# A Nanobody Against the BrnT Toxin

A phenylalanine on a helix of the target, a bacterial BrnT family toxin, lay among side chains from the nanobody's framework and all three of its CDR loops. Beside that helix, the target's strands offered a further, largely nonpolar surface. No experiments informed this work, so every structure and every effect on binding is a computational prediction.

Target sequence: MIKFDWDPAKAASNLRKHGVSFEEAKSVFYDEFAIQFYDASHSSDEERFLMLGMSSGAHLLLVCHCERDSGGVIRIISARKATQHESSFYGQ

Starting nanobody: EVQLVESGGGQVETGGSLRLSCQASGSIESFNAMAWFRQRPGKEREFVATINIGTGRTTYGSSVKGRFTISRDNAKSTVYLQMNSLKPEDTAVYYCYAFSFDDYSWGQGTQVTVSS

Predicted complex (target, then binder):
């Protein structure tokens, strides 16, 4: 099982702003076809990544995350639905 | 705001080659991915190729796989599209595209015309 964690206030804010729960967002990490991007502009103290993948709710999501506990835990930072053009990168 | 400027378009015969360039006004390392899209006459804009800026992984649309190669030069803030074995069906305006979680940018396009 993949271990996840997040700030509950961030999760609530993200749900209100983007309509995506972090519970749904974590399901993206089980998509074997998901594509990961390195987020160099936000990777100063810890490496940040974006994951583009299909959720349990059948939505294509873009999930911002980093690793904690030397890679033992994935921390979810933000999540939103992918745009039409971003969807083109998936399934290619 | 990062601006993208395409160049290298032009007219070429079937079977020929062209190399497109997309120069960014700032570092491309600020984007998560860069890509090429194209719009053929009377058609919607379609995906051509993408490069994952962090990993260097590339992905191609089925109609161009094996003929086109996307690459980058971070020092020059430039992404390239090497187009080989060109066909009349490749005639289109080619657009450079870049995205991050919060932002995206399009170039203004460069025309590629492949004659019979």
């Amino acid at each position: 099982m993949i271990k996840f964690d997040w700030d509950p206030a961030k999760a609530a804010s993200n749900l209100r702003k983007h309509g995506v729960s972090f519970e749904e967002a974590k399901s993206v990490f089980y998509d074997e076809f998901a594509i990961q991007f390195y987020d160099a502009s936000h990777s100063s103290d810890e490496e940040r990544f974006l994951m583009l993948g299909m959720s349990s709710g059948a939505h294509l999501l873009l999930v911002c995350h980093c690793e904690r506990d030397s890679g033992g835990v994935i921390r979810i930072i933000s999540a939103r639905k992918a745009t039409q053009h971003e969807s083109s990168f998936y399934g290619q | 705001e990062v601006q993208l400027v395409e160049s290298g378009g032009g007219q070429v015969e079937t079977g020929g080659s062209l190399r497109l360039s997309c120069q960014a006004s700032g570092s491309i390392e600020s984007f998560n991915a860069m890509a090429w899209f194209r719009q053929r006459p009377g058609k919607e804009r379609e995906f051509v190729a993408t490069i994952n800026i962090g990993t260097g992984r590339t992905t191609y649309g089925s109609s161009v796989k094996g003929r086109f190669t996307i690459s980058r030069d971070n020092a020059k803030s430039t992404v390239y599209l090497q187009m080989n074995s060109l066909k009349p069906e490749d005639t289109a305006v080619y657009y450079c595209y870049a995205f991050s979680f919060d932002d995206y940018s399009w170039g203004q396009g460069t025309q590629v015309t492949v004659s019979s």

Residues are numbered sequentially along each chain, not by an antibody scheme. Each design was made from the running best and compared with it.

## CDR2 and CDR1 along the strands

The first design combined Asn52→Tyr and Thr59→Gln in CDR2. Asn52 had hydrogen-bonded to the backbone of target Gln36 and lain against target Phe37, while Thr59 had touched target Gln92. With both swapped in, the nanobody ended up a weaker predicted binder and could not be placed reliably. Loss of the hydrogen bond may have mattered, but neither mutation was tested alone.

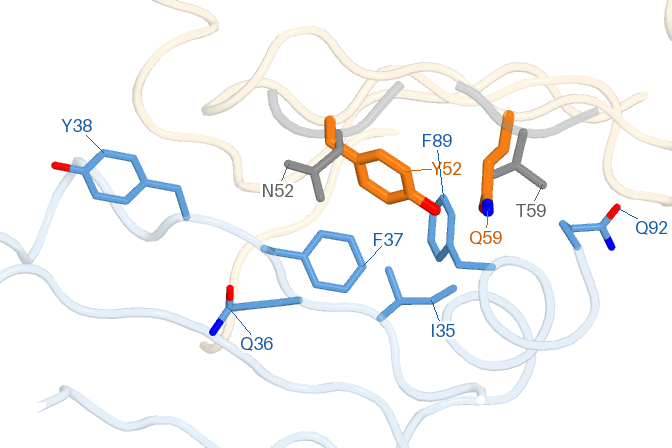
Asn52→Tyr and Thr59→Gln near target Gln36, Phe37 and Gln92, with old side chains gray, new ones orange and target residues blue. Here and below, any dashes link polar atoms that lie close in one sampled model; the discussion ignores those that don't recur across predictions.

Ser30→Tyr enlarged a CDR1 residue that had only grazed Ser41 in a target loop. Relative to the running best, predicted binding was about unchanged. The ring rested on Ser41, apparently too peripheral a contact to matter, and the mutation was not kept.

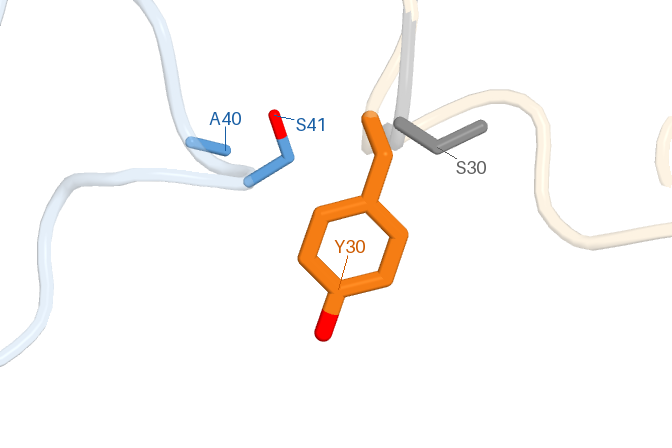
Ser30→Tyr beside target Ala40 and Ser41.

Asn32→Asp altered a CDR1 residue that had lain against target Phe37 and Leu50 and hydrogen-bonded to the backbone of target Tyr38. The modelled binder held the target less firmly, and its position became uncertain. Aspartate is shaped like asparagine, but its charge was probably costly among nonpolar neighbors.

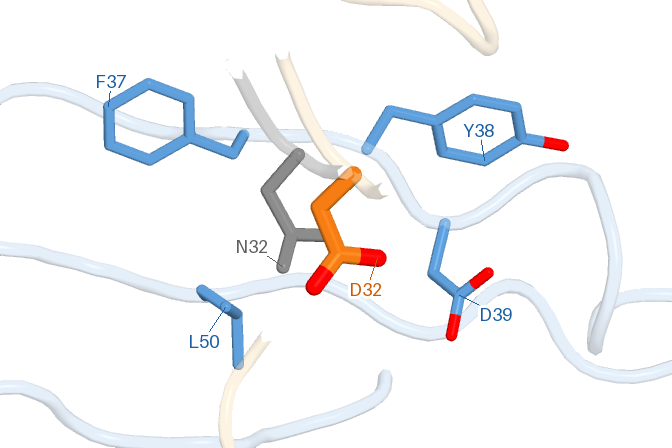
Asn32→Asp with target Phe37, Tyr38, Asp39 and Leu50.

## CDR3 between strands and helix

Phe101→Val shrank a CDR3 residue that had covered target Leu50, Leu62, Cys64, Ser78, Ala79 and Arg80, with its backbone hydrogen-bonded to Arg80. The variant's affinity was estimated to be lower than that of the running best. No dependable binding arrangement emerged, and valine was probably too short to fill this pocket.

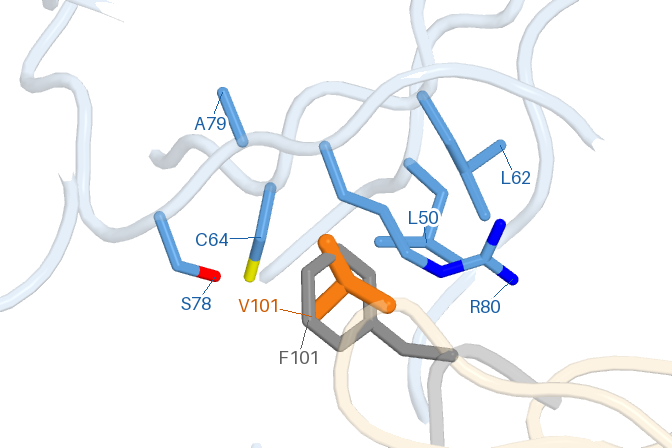
Phe101→Val among target Leu50, Leu62, Cys64 and Arg80.

Phe99→Lys replaced a CDR3 ring that had bridged Phe37 and Leu62 on the target's strands and Glu86 and Phe89 on its helix. The swap gave a far weaker predicted binder, with no trustworthy placement. Although Glu86 offered an opposite charge, burying lysine in this mostly hydrophobic space likely cost too much.

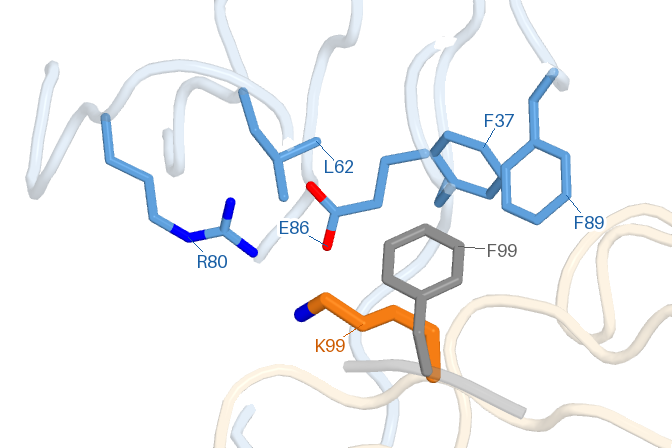
Phe99→Lys, laid onto the earlier design's pose, with target Phe37, Leu62, Glu86 and Phe89.

Between those two rings, Ser100→His changed a residue that had brushed target Arg80 and Glu86. Computed binding deteriorated. The variant's position was unclear, though a bulky ring here may have disturbed the loop.

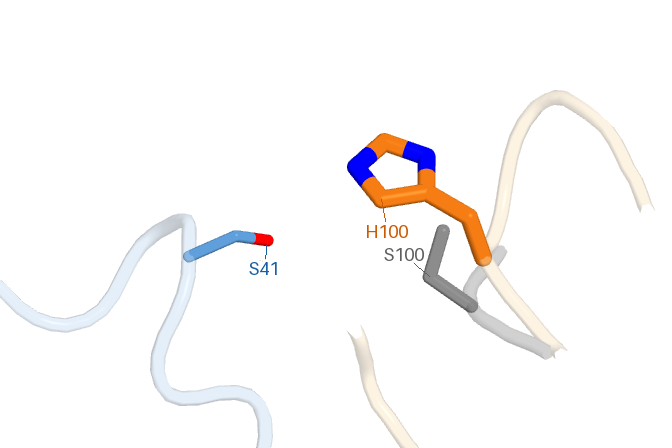
Ser100→His with target Ser41.

Phe101→Met put a flexible chain in place of the ring in the strand pocket. The binder was predicted to hold the target less firmly, again without a settled orientation. Hydrophobicity alone seemed insufficient, suggesting that the pocket was sensitive to shape.

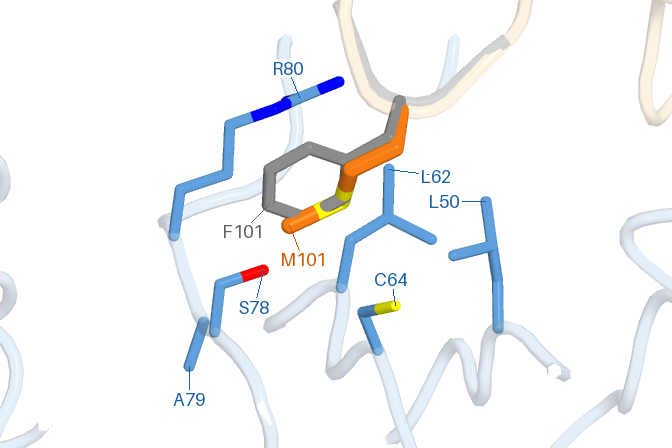
Phe101→Met among target Leu50, Leu62, Cys64 and Arg80.

## The helix face

In CDR2, Thr50→Leu changed a small polar residue that had rested on target Phe89. Estimated affinity rose above that of the running best, and the mutation was carried forward. Leucine met the same ring, probably as a better nonpolar partner, even though binder Ala35 eased away from target Phe89 and binder Phe37 from target Ser88.

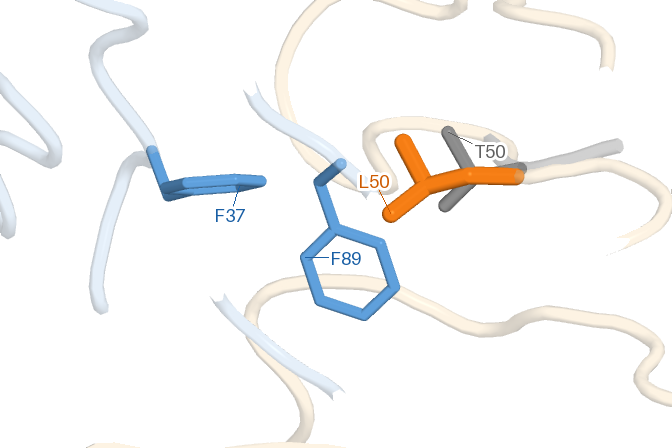
Thr50→Leu with target Phe37 and Phe89.

Leu50→Tyr then exchanged that new partner of target Phe89 for an aromatic one. The result was predicted to bind much like the running best. Tyrosine reached both Phe37 and Phe89 of the target, and binder Ala35 regained its contact, but the added packing brought no evident benefit. Leucine stayed.

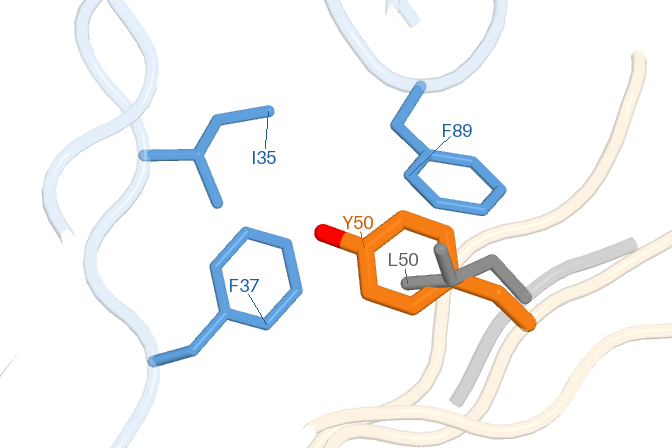
Leu50→Tyr with target Ile35, Phe37 and Phe89.

Tyr104→Glu altered a CDR3 residue with no consistent target contact. Predicted binding improved, and this design became the running best. The glutamate only skimmed target His85, so the contacts did not explain the gain.

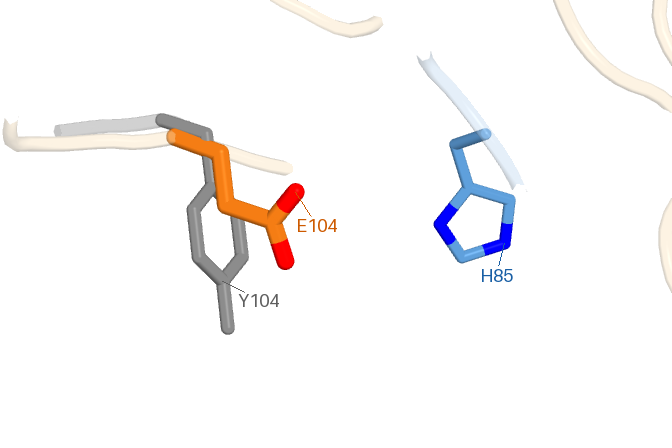
Tyr104→Glu near target His85.

At the base of CDR3, Tyr97→Ser removed a ring that had leaned on target Phe89. The modelled binder held the target about as firmly. Serine made no lasting contact, while binder Phe99 left target Phe37, Leu50 and Leu62 and met His85. That rearrangement may have compensated, but tyrosine was retained.

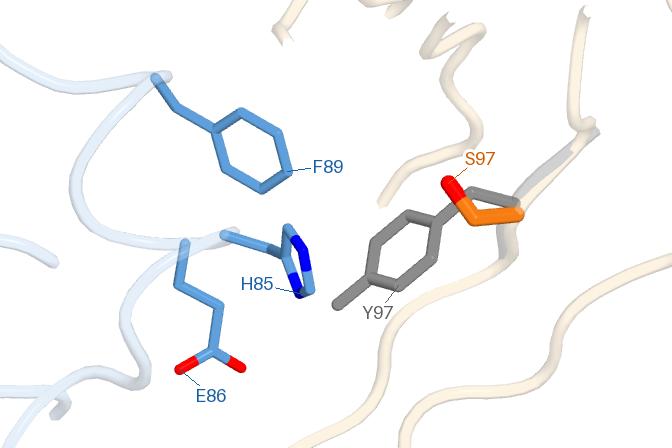
Tyr97→Ser with target His85, Glu86 and Phe89.

Leu50→Tyr was tried again, now alongside Glu104, replacing the leucine against target Phe89. This time estimated affinity was lower than that of the running best. Tyrosine touched Phe89 but missed target Phe37, while binder Ala35, Phe37 and Tyr97 gained helix contacts. Those contacts did not explain the decline, and in neither setting had tyrosine bettered leucine.

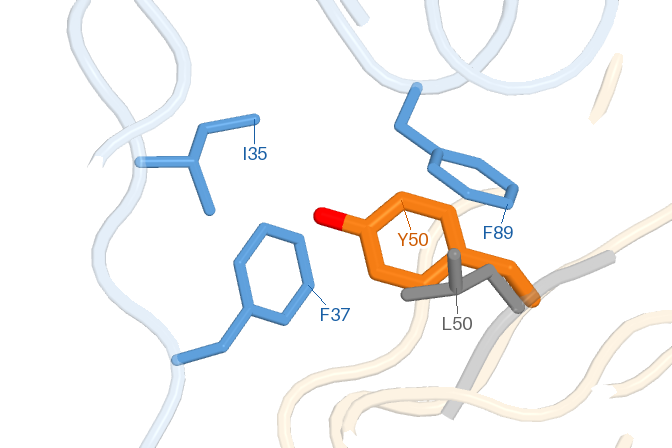
Leu50→Tyr in the Glu104 background, with target Ile35, Phe37 and Phe89.

## The strand pocket and the CDR1 contacts

Phe101→Leu placed a branched side chain where the ring had spanned the strand pocket. The nanobody ended up with predicted binding like that of the running best. Leucine kept target Leu50 and Cys64 and the backbone bond to Arg80, while binder Asn32 and Asp102 gained hydrogen bonds to target Asp39 and His42, respectively. Longer than valine and more compact than methionine, it perhaps fitted adequately, although those had been tested in an earlier background. Phenylalanine remained.

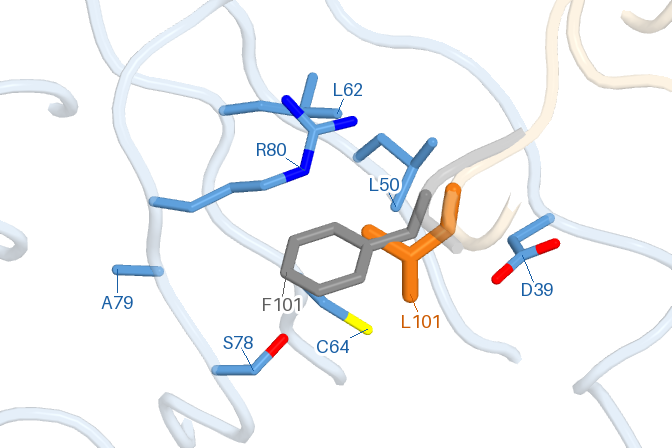
Phe101→Leu among target Leu50, Leu62, Cys64 and Arg80.

Asn32→Leu removed the amide that had bonded to the backbone of target Tyr38. Computed binding stayed about the same, and the mutation was not adopted. Leucine lay against target Phe37, Asp39 and Leu50, but binder Phe99 lost target Leu50, and binder Phe101 lost target Ser78 and Arg80. Its bulk may have gained packing at its neighbors' expense.

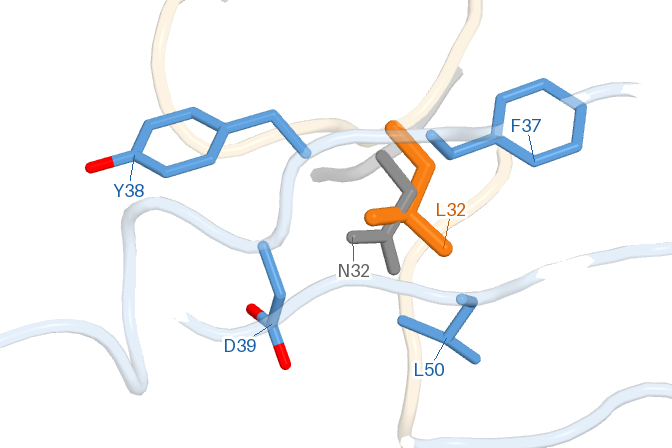
Asn32→Leu with target Phe37, Tyr38, Asp39 and Leu50.

Ala35→Glu lengthened a CDR1 residue that had been in faint contact with target Phe89. The binder was predicted to hold the target far less firmly. Glutamate hydrogen-bonded to target Ser88 and pressed on Phe89, but binder Phe37 and Tyr97 lost that ring while gaining other helix contacts, and binder Phe99 lost target Leu50. The new bond probably could not repay burying a charge and disrupting the aromatic cluster.

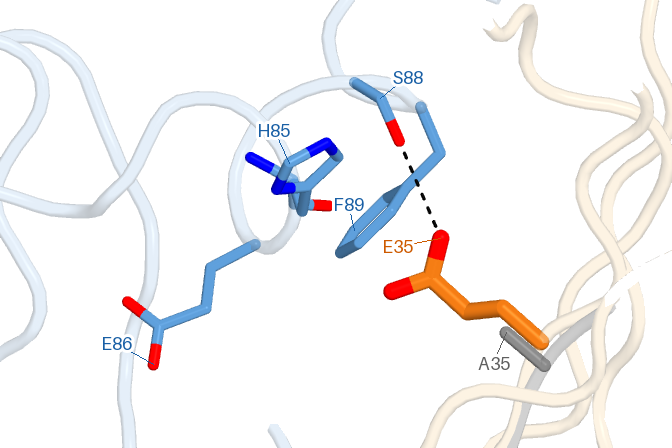
Ala35→Glu with target His85, Ser88 and Phe89.

Asn32→Ala trimmed the side chain that had touched target Phe37, Tyr38 and Leu50. Estimated affinity was higher than that of the running best, and the mutation was kept. Alanine retained only target Phe37, and binder Tyr97 gained target His85. The hydrogen bond was thus dispensable, and a small nonpolar group may have avoided both aspartate's charge and leucine's crowding.

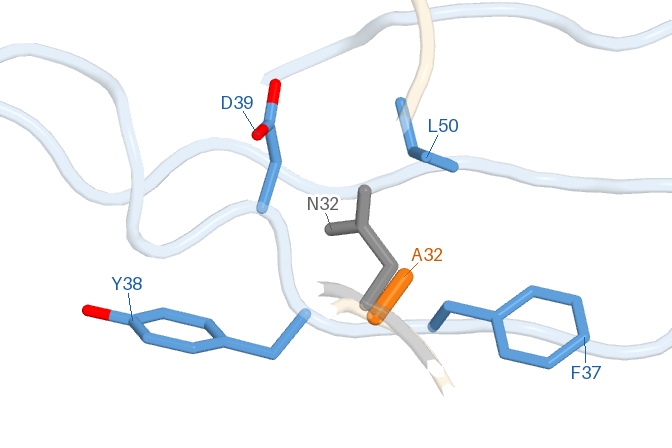
Asn32→Ala with target Phe37, Tyr38, Asp39 and Leu50.

## The CDR2 periphery and the CDR3 core

Arg57→Ser in CDR2 came together with Ser100→Thr in CDR3. Arg57 had made no regular target contact, and Ser100 had lightly touched target Leu50, Arg80 and Glu86. Swapping in both gave a stronger predicted binder, and both were carried forward. The contacts were essentially unchanged, so the gain was unexplained and could not be assigned to either mutation.

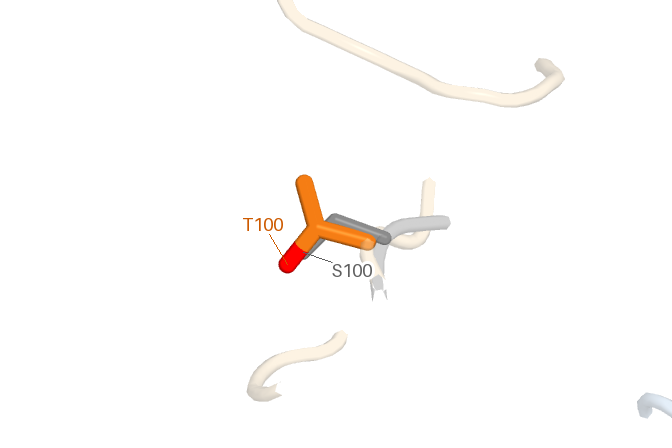
Ser100→Thr, with no target residue close enough to be drawn.

Phe99→Leu replaced the ring then lying against target Phe37, Glu86 and Phe89. Relative to the running best, predicted binding deteriorated. Leucine kept Phe37 and Glu86 but lost Phe89, and binder Tyr97 lost target His85. New contacts from binder Ala35 to target Phe89 and from binder Glu104 to target Thr83, the latter including a hydrogen bond, did not compensate. Taken with the lysine result, this suggested that the space suited a broad aromatic ring.

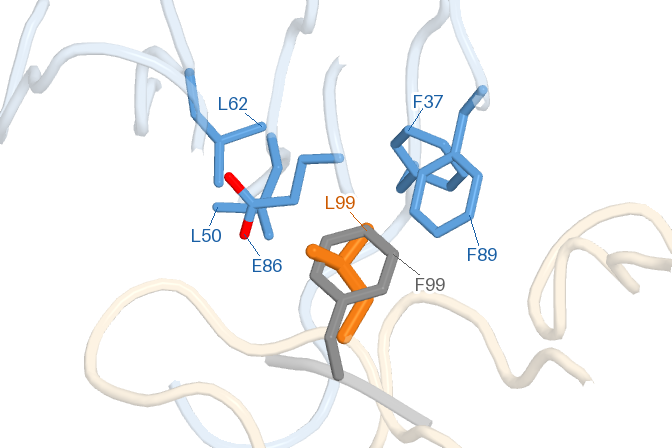
Phe99→Leu with target Phe37, Glu86 and Phe89.

## The whole interface

The best design overall carried Asn32→Ala, Thr50→Leu, Arg57→Ser, Ser100→Thr and Tyr104→Glu. Its predicted binding was far better than that of the starting nanobody, and its interface was modelled with confidence.

Final nanobody: EVQLVESGGGQVETGGSLRLSCQASGSIESFAAMAWFRQRPGKEREFVALINIGTGSTTYGSSVKGRFTISRDNAKSTVYLQMNSLKPEDTAVYYCYAFTFDDESWGQGTQVTVSS

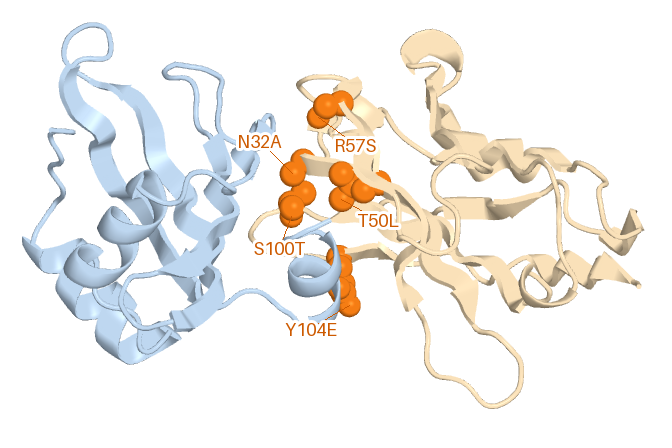
The final complex, with the target pale blue, the binder pale orange and side chains that differ from the start shown as orange spheres.

The predictions favored a binder that enclosed target Phe89 in nonpolar side chains, with leucine at binder position 50 and phenylalanine at 99, the latter also reaching target Phe37. Framework Phe37, Phe47 and Trp106 of the binder lined the helix but were never varied, while Tyr97 proved replaceable by serine. The strand pocket suited phenylalanine at binder position 101 and tolerated leucine, whereas valine and methionine fared worse.

Around this core, the predictions favored alanine at binder positions 32 and 35, a small residue at 100 and, for unclear reasons, glutamate at 104. Binder Asn52 kept its bond to the target backbone, although its value was never isolated. The main thing to avoid was charge at positions 32, 35 and 99, and extra contacts alone were no assurance of stronger predicted binding.